# Refining a nanobody against a RelE/StbE-family toxin, change by change

The target is a type II toxin-antitoxin system mRNA interferase toxin of the RelE/StbE family, from the Patescibacteria group; the sequence used may be one domain of it. Toxins of this family typically cut messenger RNA until a partner antitoxin restrains them.

Target sequence: MRLYFTSHFRRVFKQRCRKNQKLKIKIDRQIDLFQNNISHQSLRVHKLKGERINESAFWIEGNLRIVFVKDKQDLILTDIITHDEY

The site mixes several chemistries. Target Phe5, Phe9 and Phe13 offer greasy, aromatic surface; Arg10, Lys14 and Lys24 bring positive charge; Asp28 and Asp32 bring negative charge. Most of it is helical, with a strand around Leu3 to Phe5.

The binder is a nanobody, which reaches the target through three loops, CDR1 to CDR3. Residues are numbered sequentially along each chain.

Starting binder sequence: EVQLQESGGGLVQAGGSLRLSCAASGSVRNIFQMGWYRQAPGKQREVVAVINSLGETDYVDSVKGRFTISRDNAKNTVYLQMNSLKPEDTAVYYCNVESIRSSDGEEWGKGTLVTVSS

Structure prediction before any mutation:
Amino acid sequence: MRLYFTSHFRRVFKQRCRKNQKLKIKIDRQIDLFQNNISHQSLRVHKLKGERINESAFWIEGNLRIVFVKDKQDLILTDIITHDEY
Amino acid sequence: EVQLQESGGGLVQAGGSLRLSCAASGSVRNIFQMGWYRQAPGKQREVVAVINSLGETDYVDSVKGRFTISRDNAKNTVYLQMNSLKPEDTAVYYCNVESIRSSDGEEWGKGTLVTVSS
């Protein structure tokens, strides 16, 4: 699976990880797990609801998740959100 | 870490063209964005062009229509084709790579000088 990042994901990643090296390390690990095994149970992958059709999310820590779209062999990371932002 | 190797700078007459290249090596996984920045004498470093992993591009207004950024993902190399060069394009041009693994979130090249004579 090829991994891609939107400009929005990049901006949110930089904002959330500013002065937060522990979060940066956890995100790096979770992305590596996701890239190697999209179905890994620790990722708690699930589809989003409503108008966010074709969007899914995987777990990072606490209530924080990464939003992605799967397009054939491509995985596109689009956002980092809290559970309350679904 | 990511290492950056820049090339293609030099002296050119106004109206001429140059092509800059920057190859990234080392820990090149999960690159968000590559780009070109420039710094003229006595000025702050400014963005020129960026390209993300999806191939989406953005340019500073002063270079739109004249400069084209492109990327070879297989080689982790970014290019800047600079056409219709003007004296105000004279600057040191820096390659930049943003990735998850970079220690400060980004890595910079050493820069390559572009001089445009009138």
């Amino acid at each position: 699976m090829r991994l891609y990042f939107t400009s929005h994901f990049r901006r949110v990643f930089k904002q959330r990880c500013r002065k937060n090296q522990k979060l940066k390390i956890k995100i790096d690990r979770q992305i590596d797990l996701f890239q190697n095994n999209i179905s890994h149970q620790s990722l708690r992958v699930h589809k989003l609801k409503g108008e966010r059709i074709n969007e899914s999310a995987f777990w990072i820590e606490g209530n924080l998740r990464i939003v992605f779209v799967k397009d054939k062999q491509d995985l596109i990371l689009t956002d980092i959100i809290t559970h309350d932002e679904y | 870490e990511v290492q950056l190797q820049e090339s293609g700078g030099g002296l050119v007459q106004a109206g001429g063209s140059l092509r800059l290249s920057c190859a990234a090596s080392g820990s090149v996984r999960n690159i968000f964005q590559m780009g070109w920045y420039r710094q003229a004498p006595g000025k702050q470093r400014e963005v020129v062009a960026v390209i993300n992993s999806l191939g989406e591009t953005d340019y500073v207004d002063s270079v739109k229509g004249r400069f084209t950024i492109s990327r070879d993902n297989a080689k982790n190399t970014v290019y800047l084709q600079m056409n219709s060069l003007k004296p105000e394009d004279t600057a040191v041009y820096y390659c930049n790579v943003e990735s998850i693994r970079s220690s400060d979130g980004e890595e910079w090249g050493k820069g390559t000088l572009v001089t445009v004579s009138s």

Structures and outcomes alike are computed, not measured, so "better" and "worse" here are predictions, and whether any design really binds is unknown. Each round altered the best design so far and was judged against it.

## Round 1: Asn30Tyr, Phe32Leu and Glu56Arg

In CDR1, binder Asn30 touched target Phe5, while Phe32 sat among target Phe5, Phe9, Arg10 and Phe13. In CDR2, Glu56 only neared target Ser7.

The triple variant showed far poorer predicted binding, so the starting design stood. The model could not place the variant convincingly, leaving no contacts to explain the drop or to say which change was responsible.

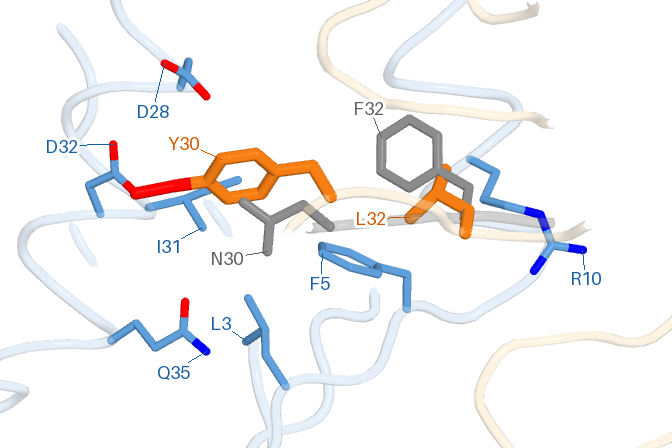
Phe32Leu and Asn30Tyr, with old side chains in gray, new ones in orange and target residues, including Phe5, Arg10 and Asp32, in blue. Here and below, any dashes link polar atoms that lie close in one sampled model; the text counts only contacts that most of the models share.

## Round 2: Ser53Phe, Leu54Val and Arg101Tyr

Binder Ser53 hydrogen-bonded to the backbone of target Phe5, and its neighbor Leu54 packed against target Tyr4, Thr6 and Ile76. In CDR3, Arg101 formed a salt bridge with target Asp28.

With these three changes introduced, predicted affinity fell sharply, and the best design so far was kept. No reliable placement emerged. Arg101Tyr removed a positive charge facing an acid, which may have hurt, but the round cannot separate the three.

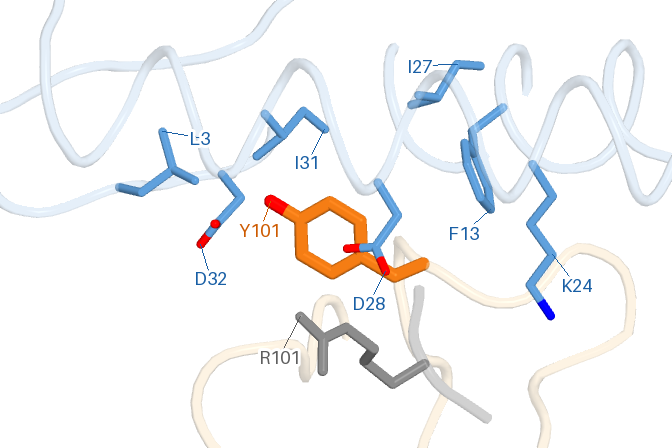
Arg101Tyr, the variant laid onto the earlier design's pose, near target Asp28, Ile31 and Asp32.

## Round 3: Asn52Val, Leu54Trp and Ser102Thr

Binder Asn52 hydrogen-bonded to target Ser7, Leu54 packed as before, and the backbone of Ser102 hydrogen-bonded to target Lys24.

Once these changes were in the sequence, affinity was predicted to be much lower, and the best design so far again stayed. The interface could not be modelled with confidence. Valine cannot replace asparagine's side-chain hydrogen bond, a possible part of the loss, though the changes came together.

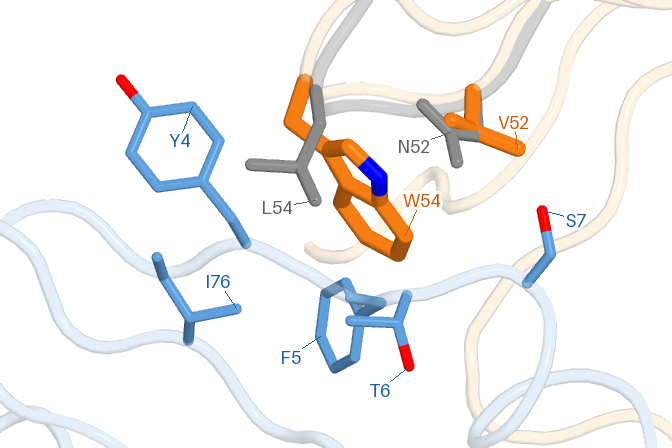
Leu54Trp and Asn52Val, the variant laid onto the earlier design's pose, near target Tyr4, Thr6, Ser7 and Ile76.

## Round 4: Glu98Asp

Binder Glu98, in CDR3, made salt bridges with target Arg10 and Lys14 and also packed against Arg10.

Making this change was predicted to improve binding, and the variant became the best design so far. Asp98 kept both salt bridges but lost the packing on Arg10. Elsewhere, binder Glu106 gained a salt bridge with Arg10, while Ile100 lost its contact with target Phe5. The extra charge pairing may account for the gain.

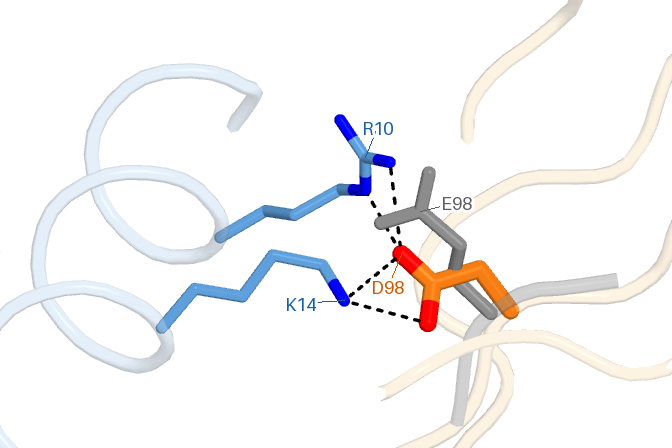
Glu98Asp beside target Arg10 and Lys14.

## Round 5: Phe32Leu

This change, part of the first round's trio, was now made alone. Binder Phe32 still lay against target Phe5, Phe9, Arg10 and Phe13.

It was worth a look: it improved predicted binding and was carried forward. Leu32 touched the same four target residues, and binder Ile100 regained Phe5. Leucine is smaller but still nonpolar, so it probably suits this greasy patch.

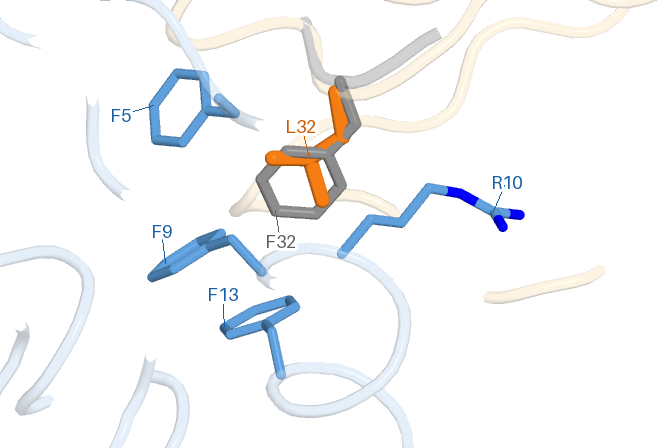
Phe32Leu among target Phe5, Phe9, Arg10 and Phe13.

## Round 6: Leu32Lys and Gln33Tyr

Binder Leu32 held the contacts just described; next to it, Gln33 packed against target Arg10.

With both changes, the complex was predicted to form far less readily, so neither was kept. The model gave no trustworthy arrangement. A charged lysine fits poorly among phenylalanines and beside a like-charged arginine, a likely contributor, although the tyrosine's share is unknown.

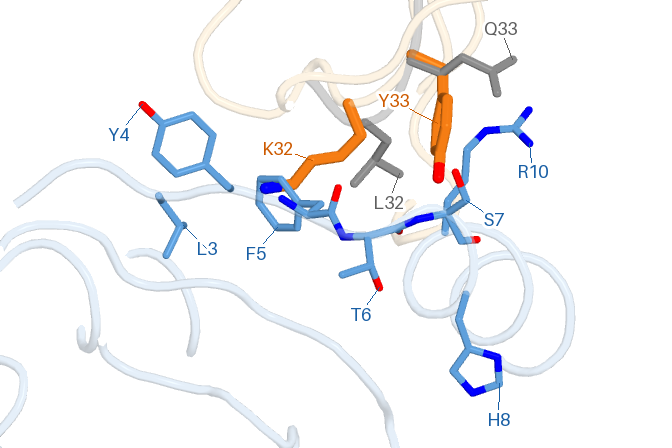
Leu32Lys and Gln33Tyr, the variant laid onto the earlier design's pose, near target Phe5, Ser7 and Arg10.

## Round 7: Asn52Ile

Binder Asn52 still hydrogen-bonded to target Ser7; here it was changed alone.

The Asn52Ile variant showed poorer predicted binding, and the best design so far stayed. Ile52 packed against target Thr6 and Ser7, and binder Ser53 gained contact with Phe5, but the hydrogen bond to Ser7 disappeared, as did a salt bridge between binder Arg101 and target Asp32. Trading polar contacts for greasy ones probably did not pay beside a serine.

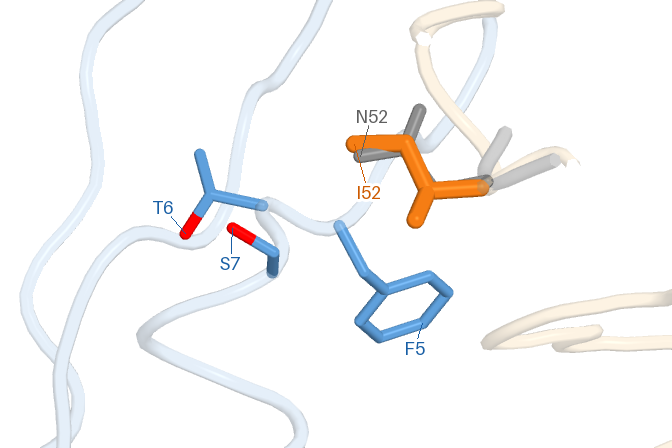
Asn52Ile near target Phe5, Thr6 and Ser7.

## Round 8: Gln33Glu, Asp98Glu and Ile100Leu

Binder Gln33 packed against target Arg10, Asp98 paired with Arg10 and Lys14, and Ile100 touched target Phe5, Phe13, Asp28 and Ile31.

With the three introduced, predicted affinity held roughly steady, and none was carried forward. Glu33 added a salt bridge with Arg10, Glu98 kept both of its own, and Leu100 lost only Asp28. These are like-for-like or modest swaps, which may be why little moved.

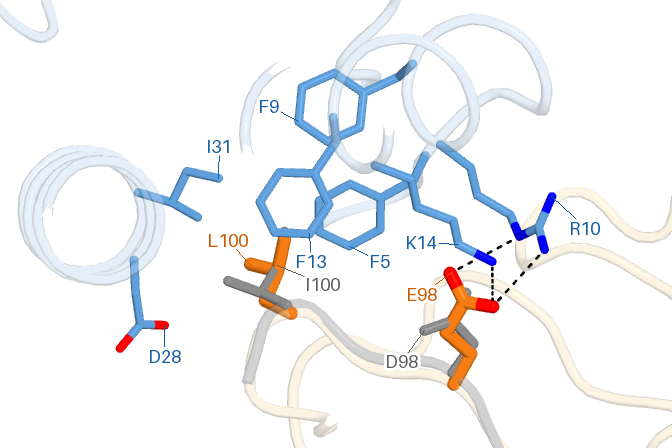
Ile100Leu and Asp98Glu near target Phe5, Arg10, Lys14 and Asp28.

## Round 9: Arg29Lys, Asn30Tyr and Asn52Glu

Binder Arg29 had a salt bridge with target Asp32, Asn30 touched Phe5, and Asn52 hydrogen-bonded to Ser7.

Once these were in the sequence, predicted affinity was higher, and all three were carried forward. Lys29 kept the salt bridge. Tyr30 packed against target Leu3, Phe5, Ile31 and Asp32 and hydrogen-bonded to Asp32 and Gln35. Glu52 packed on Ser7 and formed a salt bridge with Arg10. Binder Ser53 exchanged Tyr4 for Phe5, and Ile100 lost Phe5. The new tyrosine and glutamate contacts plausibly helped, but the credit cannot be divided.

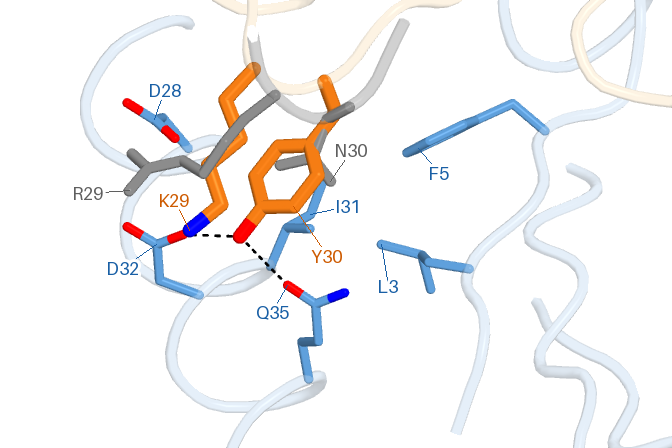
Asn30Tyr and Arg29Lys near target Leu3, Phe5, Asp32 and Gln35.

## Round 10: Ser53Asn and Asp98Glu

Binder Ser53 packed on target Phe5 and hydrogen-bonded to its backbone; Asp98 still paired with Arg10 and Lys14.

Making both changes was predicted to improve binding, and the pair gave a new best design so far. Asn53 kept its hydrogen bond and touched Tyr4 as well as Phe5, while Glu98 preserved both salt bridges. Gln33 gained a hydrogen bond to Arg10, and Ile100 regained Phe5 and added a backbone hydrogen bond to Lys24. Leu54 lost Ile76, and Ile100 lost Ile31. Asparagine's larger polar side chain may have helped, though it was not tested alone.

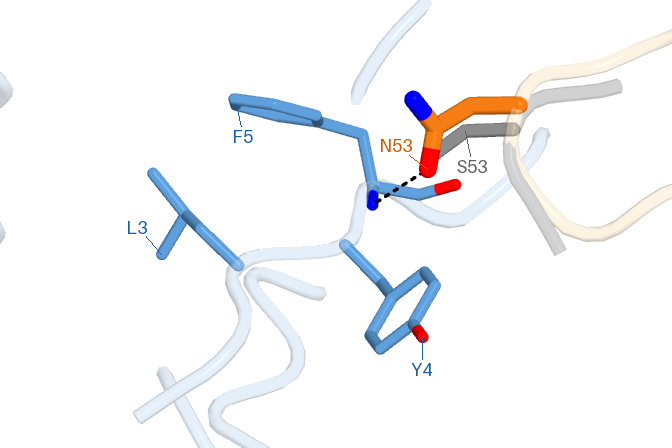
Ser53Asn near target Leu3, Tyr4 and Phe5.

## Round 11: Lys29Asn and Leu54Trp

Binder Lys29 now only neared target Asp32 and Gln35, while Leu54 packed against Tyr4, Phe5 and Thr6.

The pair was worth a look for its effect: it greatly impaired predicted binding and was dropped. The binder shifted on the target. Trp54 landed on target Arg10, Arg11 and Lys14, and Asn29 hydrogen-bonded to the backbone of Leu3. Tyr30 lost Ile31 and Asp32, including its hydrogen bond to Asp32. New polar contacts from Ile31, Gln33 and Glu52 did not compensate. Tryptophan's bulk may have forced the shift.

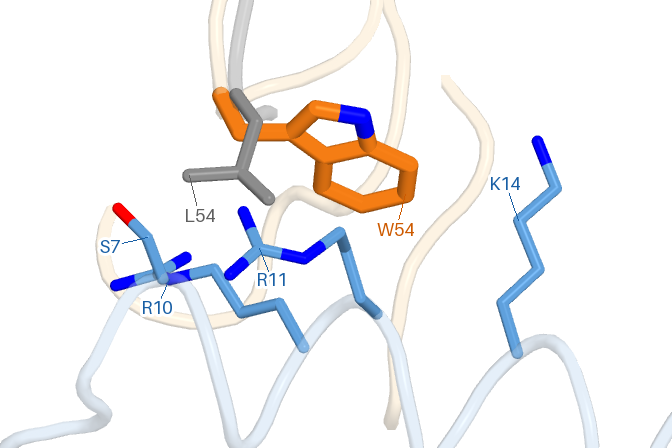
Leu54Trp, the old binder laid onto the new pose, near target Ser7, Arg10, Arg11 and Lys14.

## Round 12: Lys29Ser, Ile31Tyr and Arg101Tyr

Binder Lys29 and Ile31 had only light contact, near Asp32 and Phe5 respectively. Arg101 made salt bridges with target Asp28 and Asp32.

With these changes, the complex was predicted to form far less readily, and the best design so far stayed. Again no dependable model resulted. Losing Arg101's charge opposite two acids is a plausible cause, but not an isolated one.

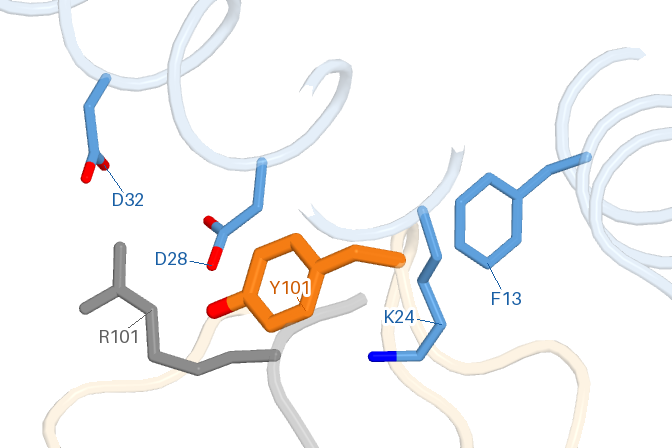
Arg101Tyr, the variant laid onto the earlier design's pose, near target Phe13, Lys24, Asp28 and Asp32.

## Round 13: Leu32Asn

Binder Leu32 still packed against target Phe5, Phe9, Arg10 and Phe13.

The Leu32Asn variant showed far poorer predicted binding and was not kept. The model found no convincing placement. Only one residue changed, so the drop belongs to it: a polar side chain probably suits this mostly aromatic patch badly.

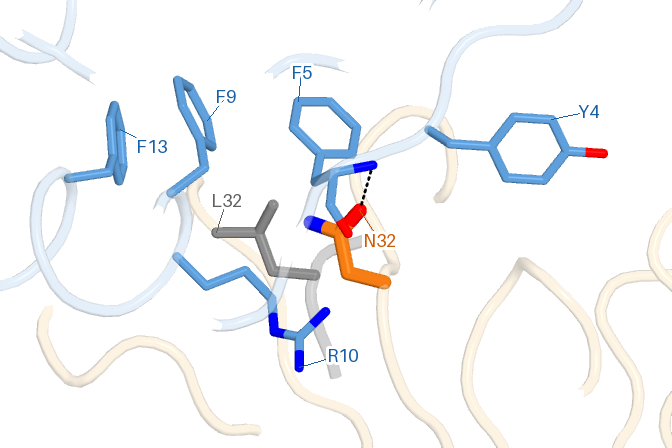
Leu32Asn near target Phe5, Phe9, Arg10 and Phe13.

## Round 14: Lys29Asn and Glu98Asp

Binder Lys29 hovered near target Asp32 and Gln35; Glu98 held salt bridges with Arg10 and Lys14.

With both introduced, predicted affinity fell, and the best design so far stayed. Asn29 made no lasting contact, while Asp98 kept both salt bridges. Gln33's hydrogen bond to Arg10 and Ile100's backbone hydrogen bond to Lys24 vanished. Those losses may explain the result, but not which change caused it.

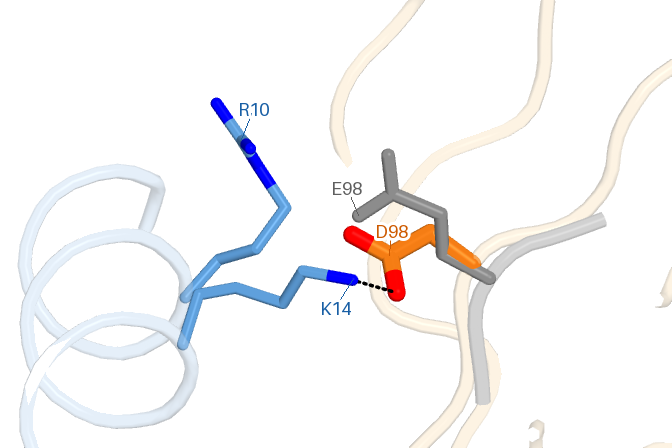
Glu98Asp beside target Arg10 and Lys14.

## Round 15: Ser102Glu

The backbone of binder Ser102 hydrogen-bonded to target Lys24.

Once Glu102 was in the sequence, affinity was predicted to be lower, so serine stayed. Glu102 merely grazed Lys24, and Ile100 lost its backbone hydrogen bond there too. Lys29 gained a salt bridge with Asp32, which was evidently not enough. The lost hydrogen bonds probably outweighed any benefit of opposite charge.

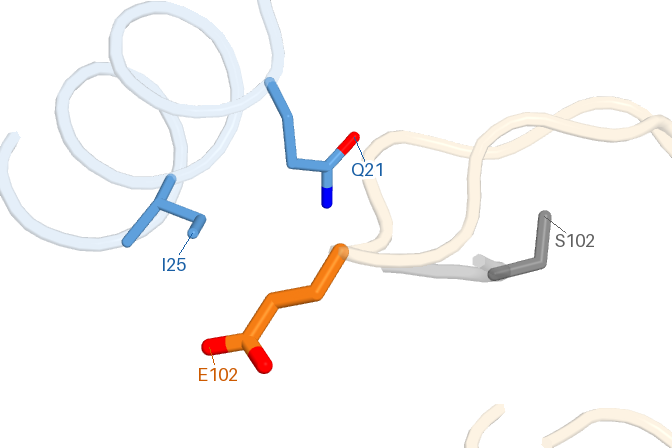
Ser102Glu, the old binder laid onto the new pose, near target Gln21 and Ile25.

## Round 16: Ser103Val

Binder Ser103 sat at the edge of the interface, only just reaching target Gln21 and Lys24.

Making this change was predicted to leave binding about as it was, and it was not adopted. Val103 had the same faint contacts, so there was little for it to alter.

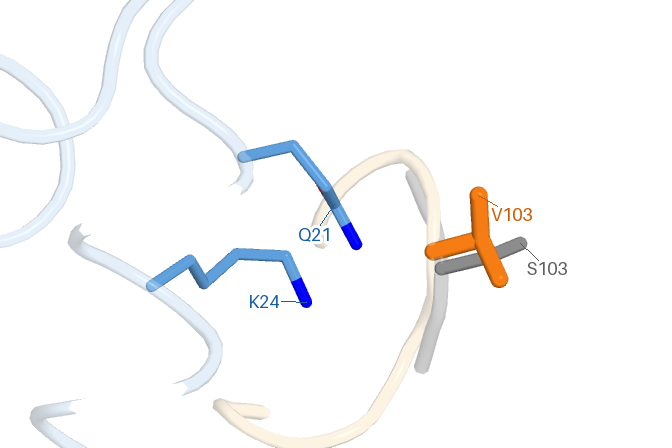
Ser103Val near target Gln21 and Lys24.

## The best design and what this target wants

The overall best is the design from Round 10, predicted to bind far better than the start. It differs by Arg29Lys, Asn30Tyr, Phe32Leu, Asn52Glu and Ser53Asn; position 98 went to aspartate and back to glutamate.

Final binder sequence: EVQLQESGGGLVQAGGSLRLSCAASGSVKYILQMGWYRQAPGKQREVVAVIENLGETDYVDSVKGRFTISRDNAKNTVYLQMNSLKPEDTAVYYCNVESIRSSDGEEWGKGTLVTVSS

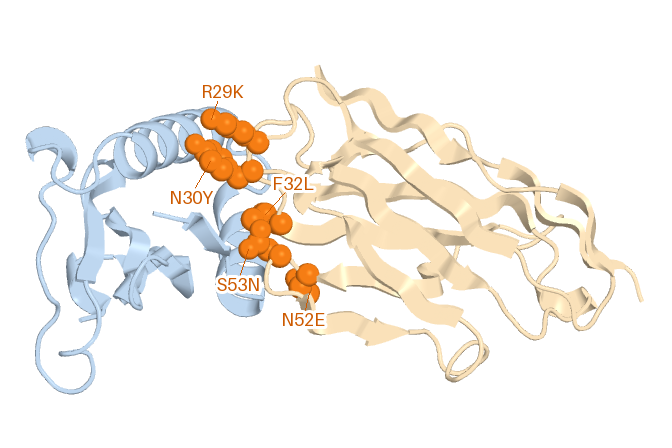
The whole final complex, target in pale blue and binder in pale orange, with side chains that differ from the start as orange spheres.

The predictions favor a nonpolar side chain at binder position 32, facing target Phe5, Phe9 and Phe13. Leucine did better than phenylalanine, asparagine alone was very costly, and lysine failed alongside another change. Position 98 wants an acid for Arg10 and Lys14; glutamate and aspartate both kept those salt bridges, and the better choice seemed to depend on the surrounding sequence.

Position 52 favors a polar or acidic residue near Ser7 and Arg10, since isoleucine alone did worse. Tyrosine at 30 and asparagine at 53 appear useful, but each improved the design only in company. Keeping Ser102 is favored over glutamate, whereas position 103 seems tolerant of valine.

Other lessons are more tentative. Arginine at 101 matches target Asp28 and Asp32, and both groups replacing it with tyrosine did far worse. Leucine at 54 is the safer choice, because valine and tryptophan appeared only in failing combinations. Lysine at 29 is likewise worth keeping: asparagine and serine there were tested only alongside other changes, always with poorer predictions. Above all, avoid placing polar or charged groups in the phenylalanine patch, and be wary of giving up acids that face Arg10 and Lys14.